# Fitting a nanobody to a bacterial dUTPase

How can a binder cover a surface where charged side chains, hydrophobic patches and backbone groups lie side by side? Burying nonpolar atoms is generally favorable, but polar groups stripped of water need new partners. This site on deoxyuridine 5'-triphosphate nucleotidohydrolase (dUTPase) from Actinomycetota poses that problem.

Target sequence: MPVDHADIPPHGENPTPAPEESSLRIRRQGPVPLPQRAHPDDAGLDLASAEEVVIPPGGRALVDTGLAVALPAGTVGLVCPRSGLAARHGITVLNGPGIVDAGYRGPVKVALHNTDLSESFALHVGDRIAQLVVVPFLAPRLDEVEDLDETVRAGAGFGSSGGFGAGRASTAADETTEG

Starting nanobody: EVQLVESGGGLVQAGGSLRLFCAASGFTFSSYDMAWLRQAPGKRREWVADISPGGRTNYADSVKDRFTISRDNAKNTVSLQMNSLKPEDTAIYFCARIVPRGVFGGSNYEDMYDYWGQGTQVTVSS

The two are predicted to dock like this:
């Protein structure tokens, strides 16, 4: 077996922890590669197919990545399309970006849609199908109020007399620019 | 019309076994991922196991090594063999069809299921 899907990314990728969490715990099921960033500064980790799948013309398939992840608390995983292969073959990630919650421990799967109306698209185990981006998010407590605070906007982008974007007033915002 | 009909639930002693069945009709069964979910009293519905058209399976950690999902594409059935049952497995068990709408990875998992059965009660007594 090639050792490329058993290799662990170098620890030197993050010698000093970023301000947020610096590790992602991950479990593999089957012969899939560990996700990698193509370059050290890339935000996305490549996700590969764990399945041999043929997507019929205009069809969809739910493709298992063979991975489960434990995202750090306070973060979310965004499953985003990859350019290149998807763009050249008309394959999209349906409902992208997909959400992976920090508490989710099940398999990460990606819905792919073949937009070509005549040609099938074949996926093989190890083909990169998406990328995972881990981001912090806010989960504010909701504070219901009767009125929202007014804001003052710089008038430069704001038309004074018409339509969206008429610049200017610090008060009467409901009359000047709201659509 | 898509229909999913569960059967095989019942009362069983802790340590015992049950086999659940789901009969599917009204769609090309062999083309869809299928799942079992469960809902314990007072709790949210939770994913238990799923199986792809080609037979690839996944299990929740709480049931791994005790439950086995299987499908018979010729008979349009999906089954859940449940062994070494515990009182915490007490729930209504649902068969569901997974639709490829997006990423299967979190809090919107109920949006990934477009048809559900009526459910079958499993009660595990201590």

All structures, and all verdicts on how a change affects binding, come from computation rather than measurement. Numbering is sequential along each chain, not by an antibody scheme. Residues belong to the binder unless marked as the target's. Each mutant is built from, and compared with, the best design so far, called the working design.

## Charged side chains across the CDRs

The first mutant changes aspartate 33 to threonine, arginine 56 to phenylalanine and arginine 101 to leucine. It is predicted to strengthen binding and becomes the working design. Salt bridges from Asp33 to target Lys109 and from Arg56 to target Asp64 disappear. In exchange, Phe56 lies against target Gln29, Ala50, Glu51, Asp64 and Gly66, and Leu101 meets target Leu94, which arginine only grazed. Packing seems to outweigh the lost charge pairs, though this mutant cannot apportion the credit.

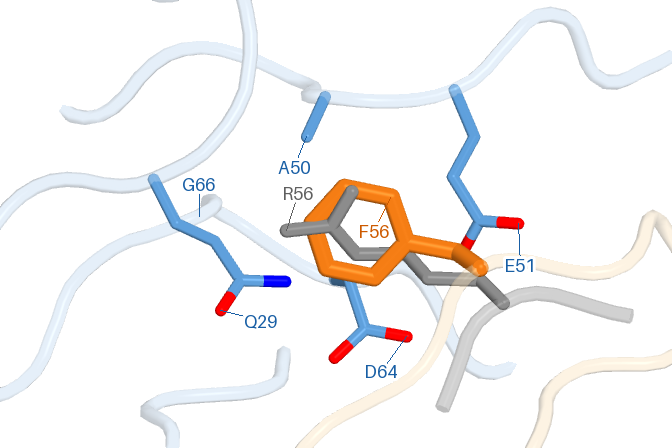
Arginine 56 (old side chain, gray) to phenylalanine (new, orange), with target Gln29, Glu51 and Asp64 in blue. These views use one predicted model apiece and draw its polar contacts as dashes; a bond that most other predictions lack is treated as absent in the text.

Returning phenylalanine 56 to arginine is predicted to weaken binding greatly. Arginine recovers its salt bridge to target Asp64 and its hydrogen bond to the target Gln29 backbone, but loses target Gly66. Despite its acidic residues, this patch apparently prefers a flat ring, perhaps because arginine is costly to desolvate and immobilize. Phe56 stays.

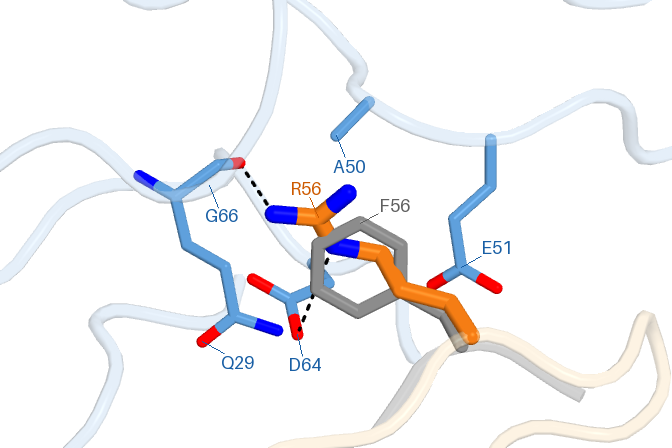
Phenylalanine 56 to arginine, beside target Gln29, Asp64 and Gly66.

## CDR3 along the target's strands

Changing serine 107 to threonine is predicted to impair binding severely, so serine is kept. The Ser107 backbone hydrogen-bonds to target Asp101, whereas the mutant cannot be placed reliably. Threonine's branching may disturb the loop, but no contacts are available to confirm this.

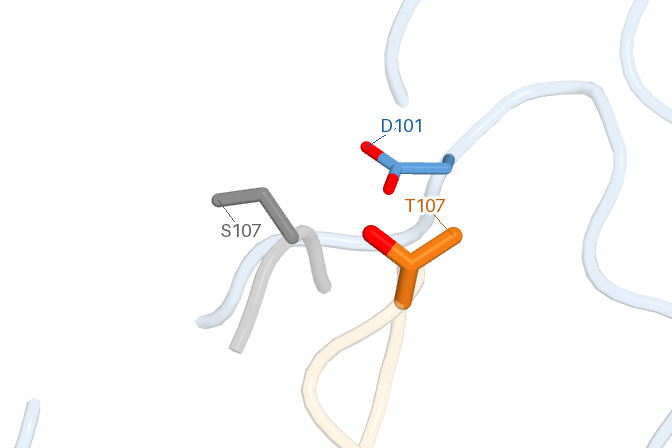
Serine 107 to threonine, overlaid on the earlier pose near target Asp101.

With glycine 102 to alanine, phenylalanine 104 to tryptophan and glycine 106 to alanine, the modelled interface improves, and all three are carried forward. The contacts explain little. Position 102 keeps its backbone hydrogen bond to target Asn95, positions 104 and 106 still only brush the surface, and Leu101 gains contact with target Asn95. Replacing glycines may stiffen the loop.

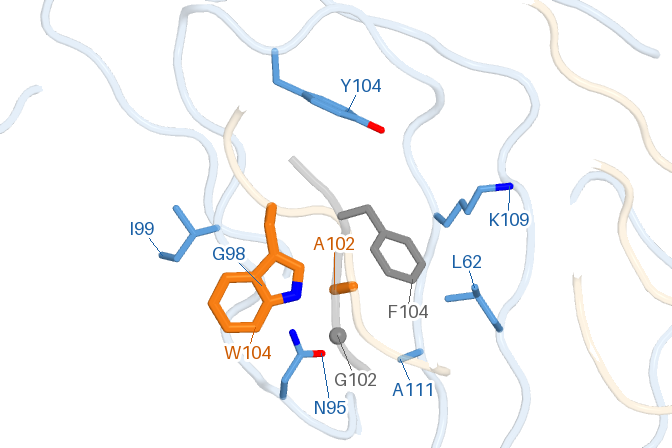
Phenylalanine 104 to tryptophan and glycine 102 to alanine, near target Asn95, Ile99 and Tyr104.

Changing tryptophan 104 to tyrosine is predicted to boost binding, and is adopted. Where tryptophan hardly engaged, tyrosine nestles among target Val79, Gly98, Ile99, Val100, Tyr104, Val108 and Lys109. Its backbone pairs with that of target Asp101, and its hydroxyl bonds to the target Lys109 backbone, although binder Tyr109 loses contact with target Tyr104. A ring with a polar tip appears to suit this largely nonpolar pocket by satisfying a backbone group within it.

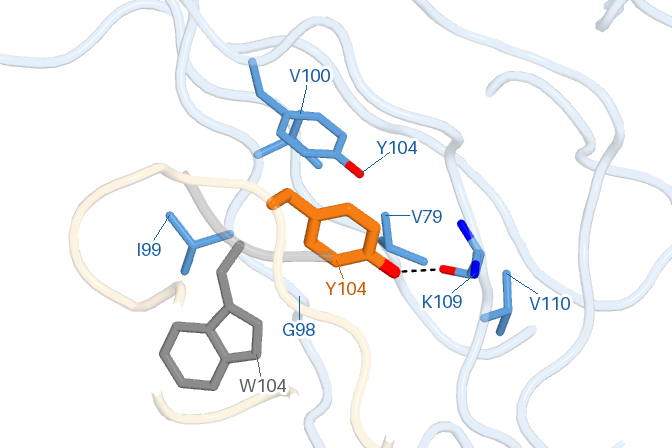
Tryptophan 104 to tyrosine, among target Val79, Ile99, Val100 and Lys109.

The next mutant combines phenylalanine 56 to arginine, alanine 102 to glycine and tyrosine 104 to phenylalanine. The modelled interface deteriorates sharply, and the working design stands. Arg56 again trades ring packing for polar bonds, Gly102 loses the bond to target Asn95, and Phe104, lacking the hydroxyl, merely skims the pocket. Since Arg56 is damaging alone, the cost of the other changes is uncertain.

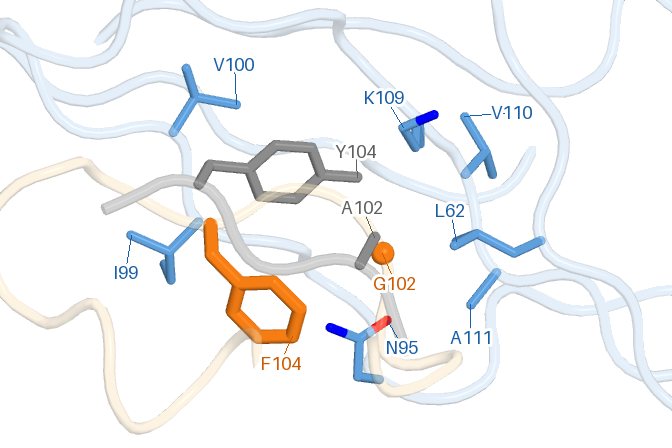
Tyrosine 104 to phenylalanine and alanine 102 to glycine, near target Asn95, Ile99 and Lys109.

## Around target Arg60, Leu94 and Asp101

Changing proline 100 to methionine leaves predicted binding about the same, and is not adopted. Either side chain rests against target Arg60, suggesting that proline's ring is dispensable.

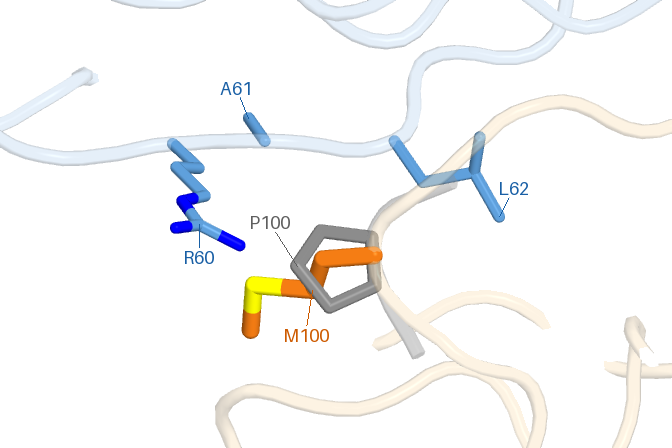
Proline 100 to methionine, beside target Arg60, Ala61 and Leu62.

Together, aspartate 50 to tyrosine, proline 100 to glutamate and alanine 102 to glutamine are predicted to diminish binding greatly, and are discarded. No dependable bound arrangement emerges. Removing the salt bridge from Asp50 to target Lys109 could matter, as could charge or bulk near target Arg60 and Asn95, but the cause is unresolved.

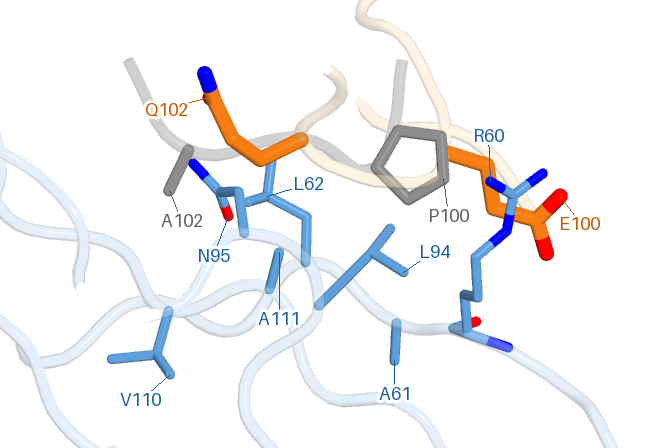
Alanine 102 to glutamine and proline 100 to glutamate, overlaid on the earlier pose near target Arg60 and Asn95.

Combining proline 100 to methionine, glycine 105 to arginine and alanine 106 to serine is predicted to improve binding, giving a new working design. Gly105 and Ala106 scarcely reached target Asp101. Now Arg105 forms a salt bridge with it, while Ser106 offers it a backbone hydrogen bond and leans on target Gly103. Met100 retains contact with target Arg60 and was neutral alone, so the gain probably arises at 105, 106 or both.

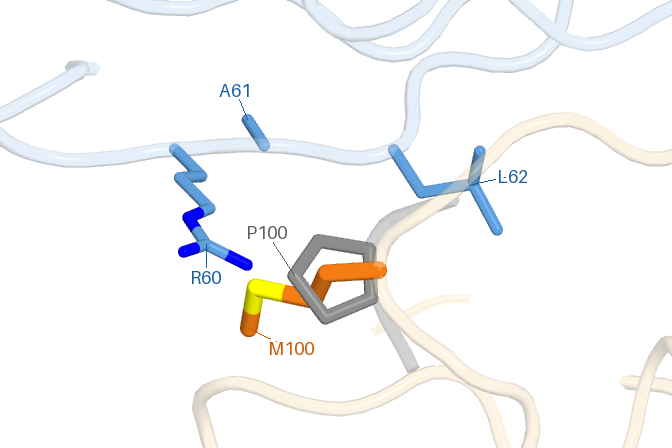
Proline 100 to methionine, with target Arg60, Ala61 and Leu62.

Reverting leucine 101 to arginine is predicted to weaken binding substantially, so leucine remains. Close contact with target Leu94 and Asn95 fades, the nanobody shifts, and Arg105 loses its salt bridge to target Asp101. A compact nonpolar side chain here seems to position other parts of the loop.

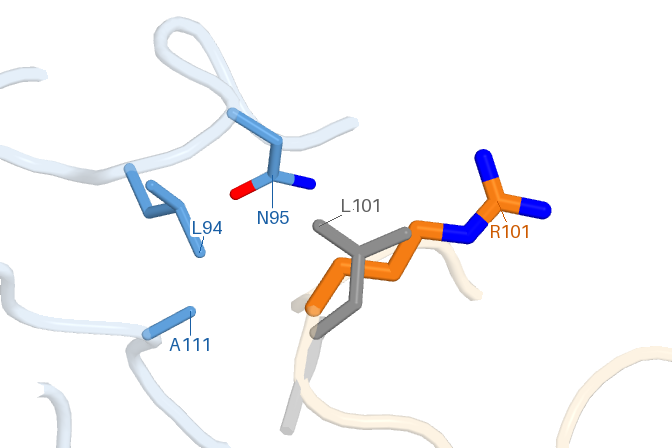
Leucine 101 to arginine, beside target Leu94, Asn95 and Ala111.

## The CDR2 and CDR3 contact patches

Changing glycine 54 to threonine, asparagine 58 to glycine and serine 106 to glycine is predicted to impair binding, and the mutant is set aside. Thr54 gains a hydrogen bond to target Glu51. However, Gly58 gives up contacts with target Asp64 and Pro107, Gly106 loosens from target Asp101 and Gly103, and Phe56 and Thr57 release target Gln29. These losses plausibly outweigh the new bond.

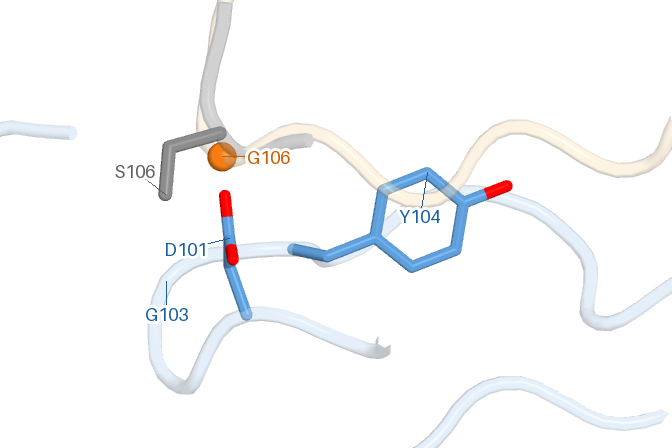
Serine 106 to glycine, near target Asp101, Gly103 and Tyr104.

With valine 103 to alanine, tyrosine 104 to phenylalanine and arginine 105 to glycine, the modelled interface deteriorates, and none is kept. Ala103 gains contact with target Val79 and a backbone bond to target Lys109, while Gly105 replaces the salt bridge to target Asp101 with a backbone bond. Phe104 touches only target Tyr104 and Lys109. The new backbone pairing apparently cannot repay the lost pocket contacts and charge pair.

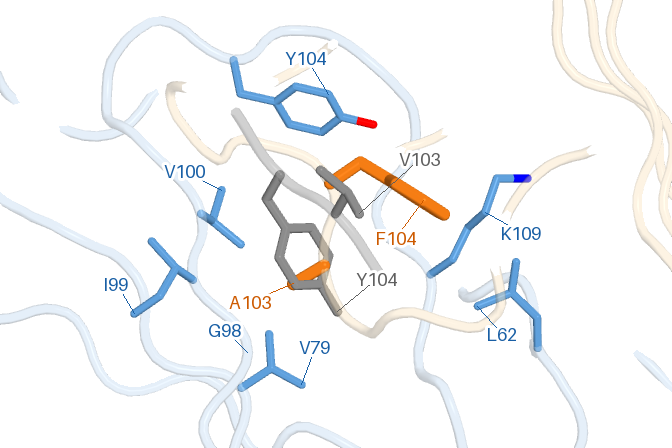
Tyrosine 104 to phenylalanine and valine 103 to alanine, near target Val79, Tyr104 and Lys109.

Another mutant changes methionine 100 to aspartate, tyrosine 104 to threonine and serine 106 to methionine. It is predicted to diminish binding sharply and is dropped. The nanobody repositions, with Met106 occupying part of tyrosine's former pocket and Thr104 lying against target Asn95. Asp100 hardly reaches target Arg60, and Leu101 and Ala102 lose target Asn95. Refilling the pocket from another position seems insufficient here.

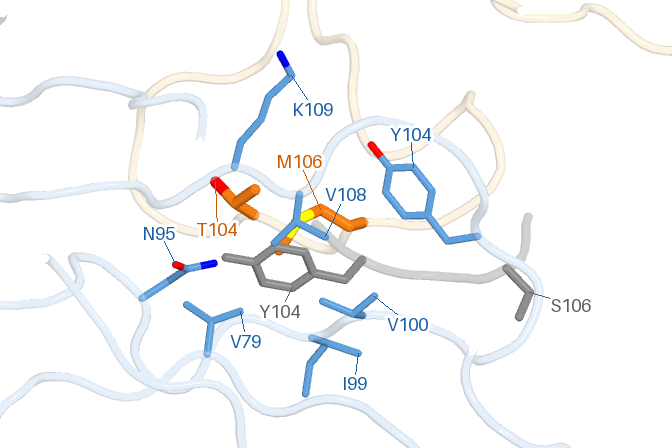
Tyrosine 104 to threonine and serine 106 to methionine, with the old binder overlaid on the new pose near target Asn95, Val100 and Lys109.

Changing aspartate 50 to tryptophan, serine 52 to lysine and phenylalanine 56 to leucine is predicted to impair binding severely, leaving the working design in place. The original side chains supply a salt bridge to target Lys109, a hydrogen bond to target Glu51 and aromatic packing, respectively. The mutant's placement is too uncertain to show which change matters most.

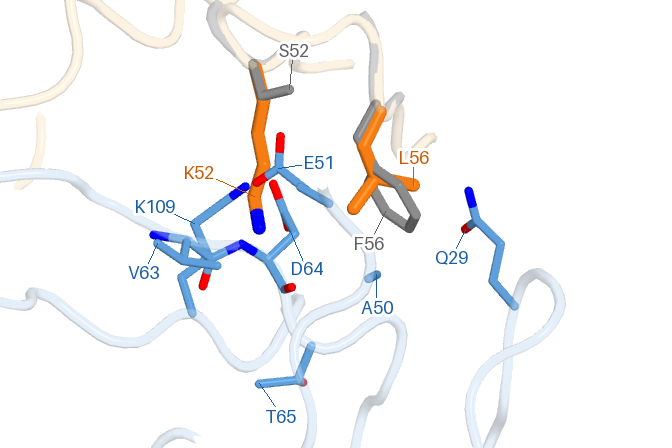
Phenylalanine 56 to leucine and serine 52 to lysine, overlaid on the earlier pose near target Glu51, Asp64 and Lys109.

Combining glycine 54 to serine, serine 106 to asparagine and asparagine 108 to glycine is predicted to roughly preserve binding, and is not carried forward. Ser54 adds a hydrogen bond to target Glu51, Asn106 bonds to the target Gly103 backbone instead of target Asp101, and position 108 makes no lasting contact either way. These polar exchanges may cancel or simply contribute little.

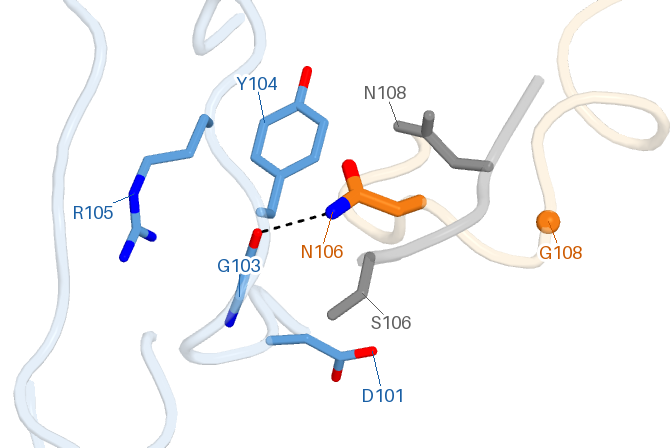
Serine 106 to asparagine and asparagine 108 to glycine, near target Asp101, Gly103 and Tyr104.

## The whole interface

The best design overall carries Thr33, Phe56, Met100, Leu101, Ala102, Tyr104, Arg105 and Ser106. It is predicted to bind far better than the starting nanobody, with a confidently modelled interface.

Final sequence: EVQLVESGGGLVQAGGSLRLFCAASGFTFSSYTMAWLRQAPGKRREWVADISPGGFTNYADSVKDRFTISRDNAKNTVSLQMNSLKPEDTAIYFCARIVMLAVYRSSNYEDMYDYWGQGTQVTVSS

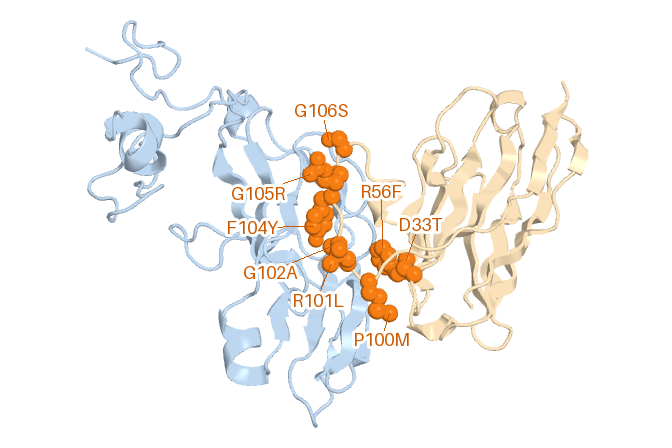
The final complex, with the target pale blue, the binder pale orange and side chains that differ from the start as orange spheres.

The predictions favor three anchors, each supported by a single change: a flat phenylalanine at 56 against target Glu51 and Asp64, a nonpolar leucine at 101 beside target Leu94, and a tyrosine at 104 whose hydroxyl reaches the target Lys109 backbone. With less certainty, because they were changed in groups, they also favor alanine at 102 and polar partners around the anchors: Asp50 for target Lys109, Ser52 for target Glu51, Asn58 for target Asp64 and Arg105 for target Asp101.

Position 100 accepts proline or methionine, and 54, 106 and 108 appear to allow some variation. The predictions argue against arginine at 56 or 101, threonine at 107, replacing Tyr104 and, tentatively, bulky aromatics at 50. On this surface, they do not reward extra hydrogen bonds or salt bridges that come at an anchor's expense.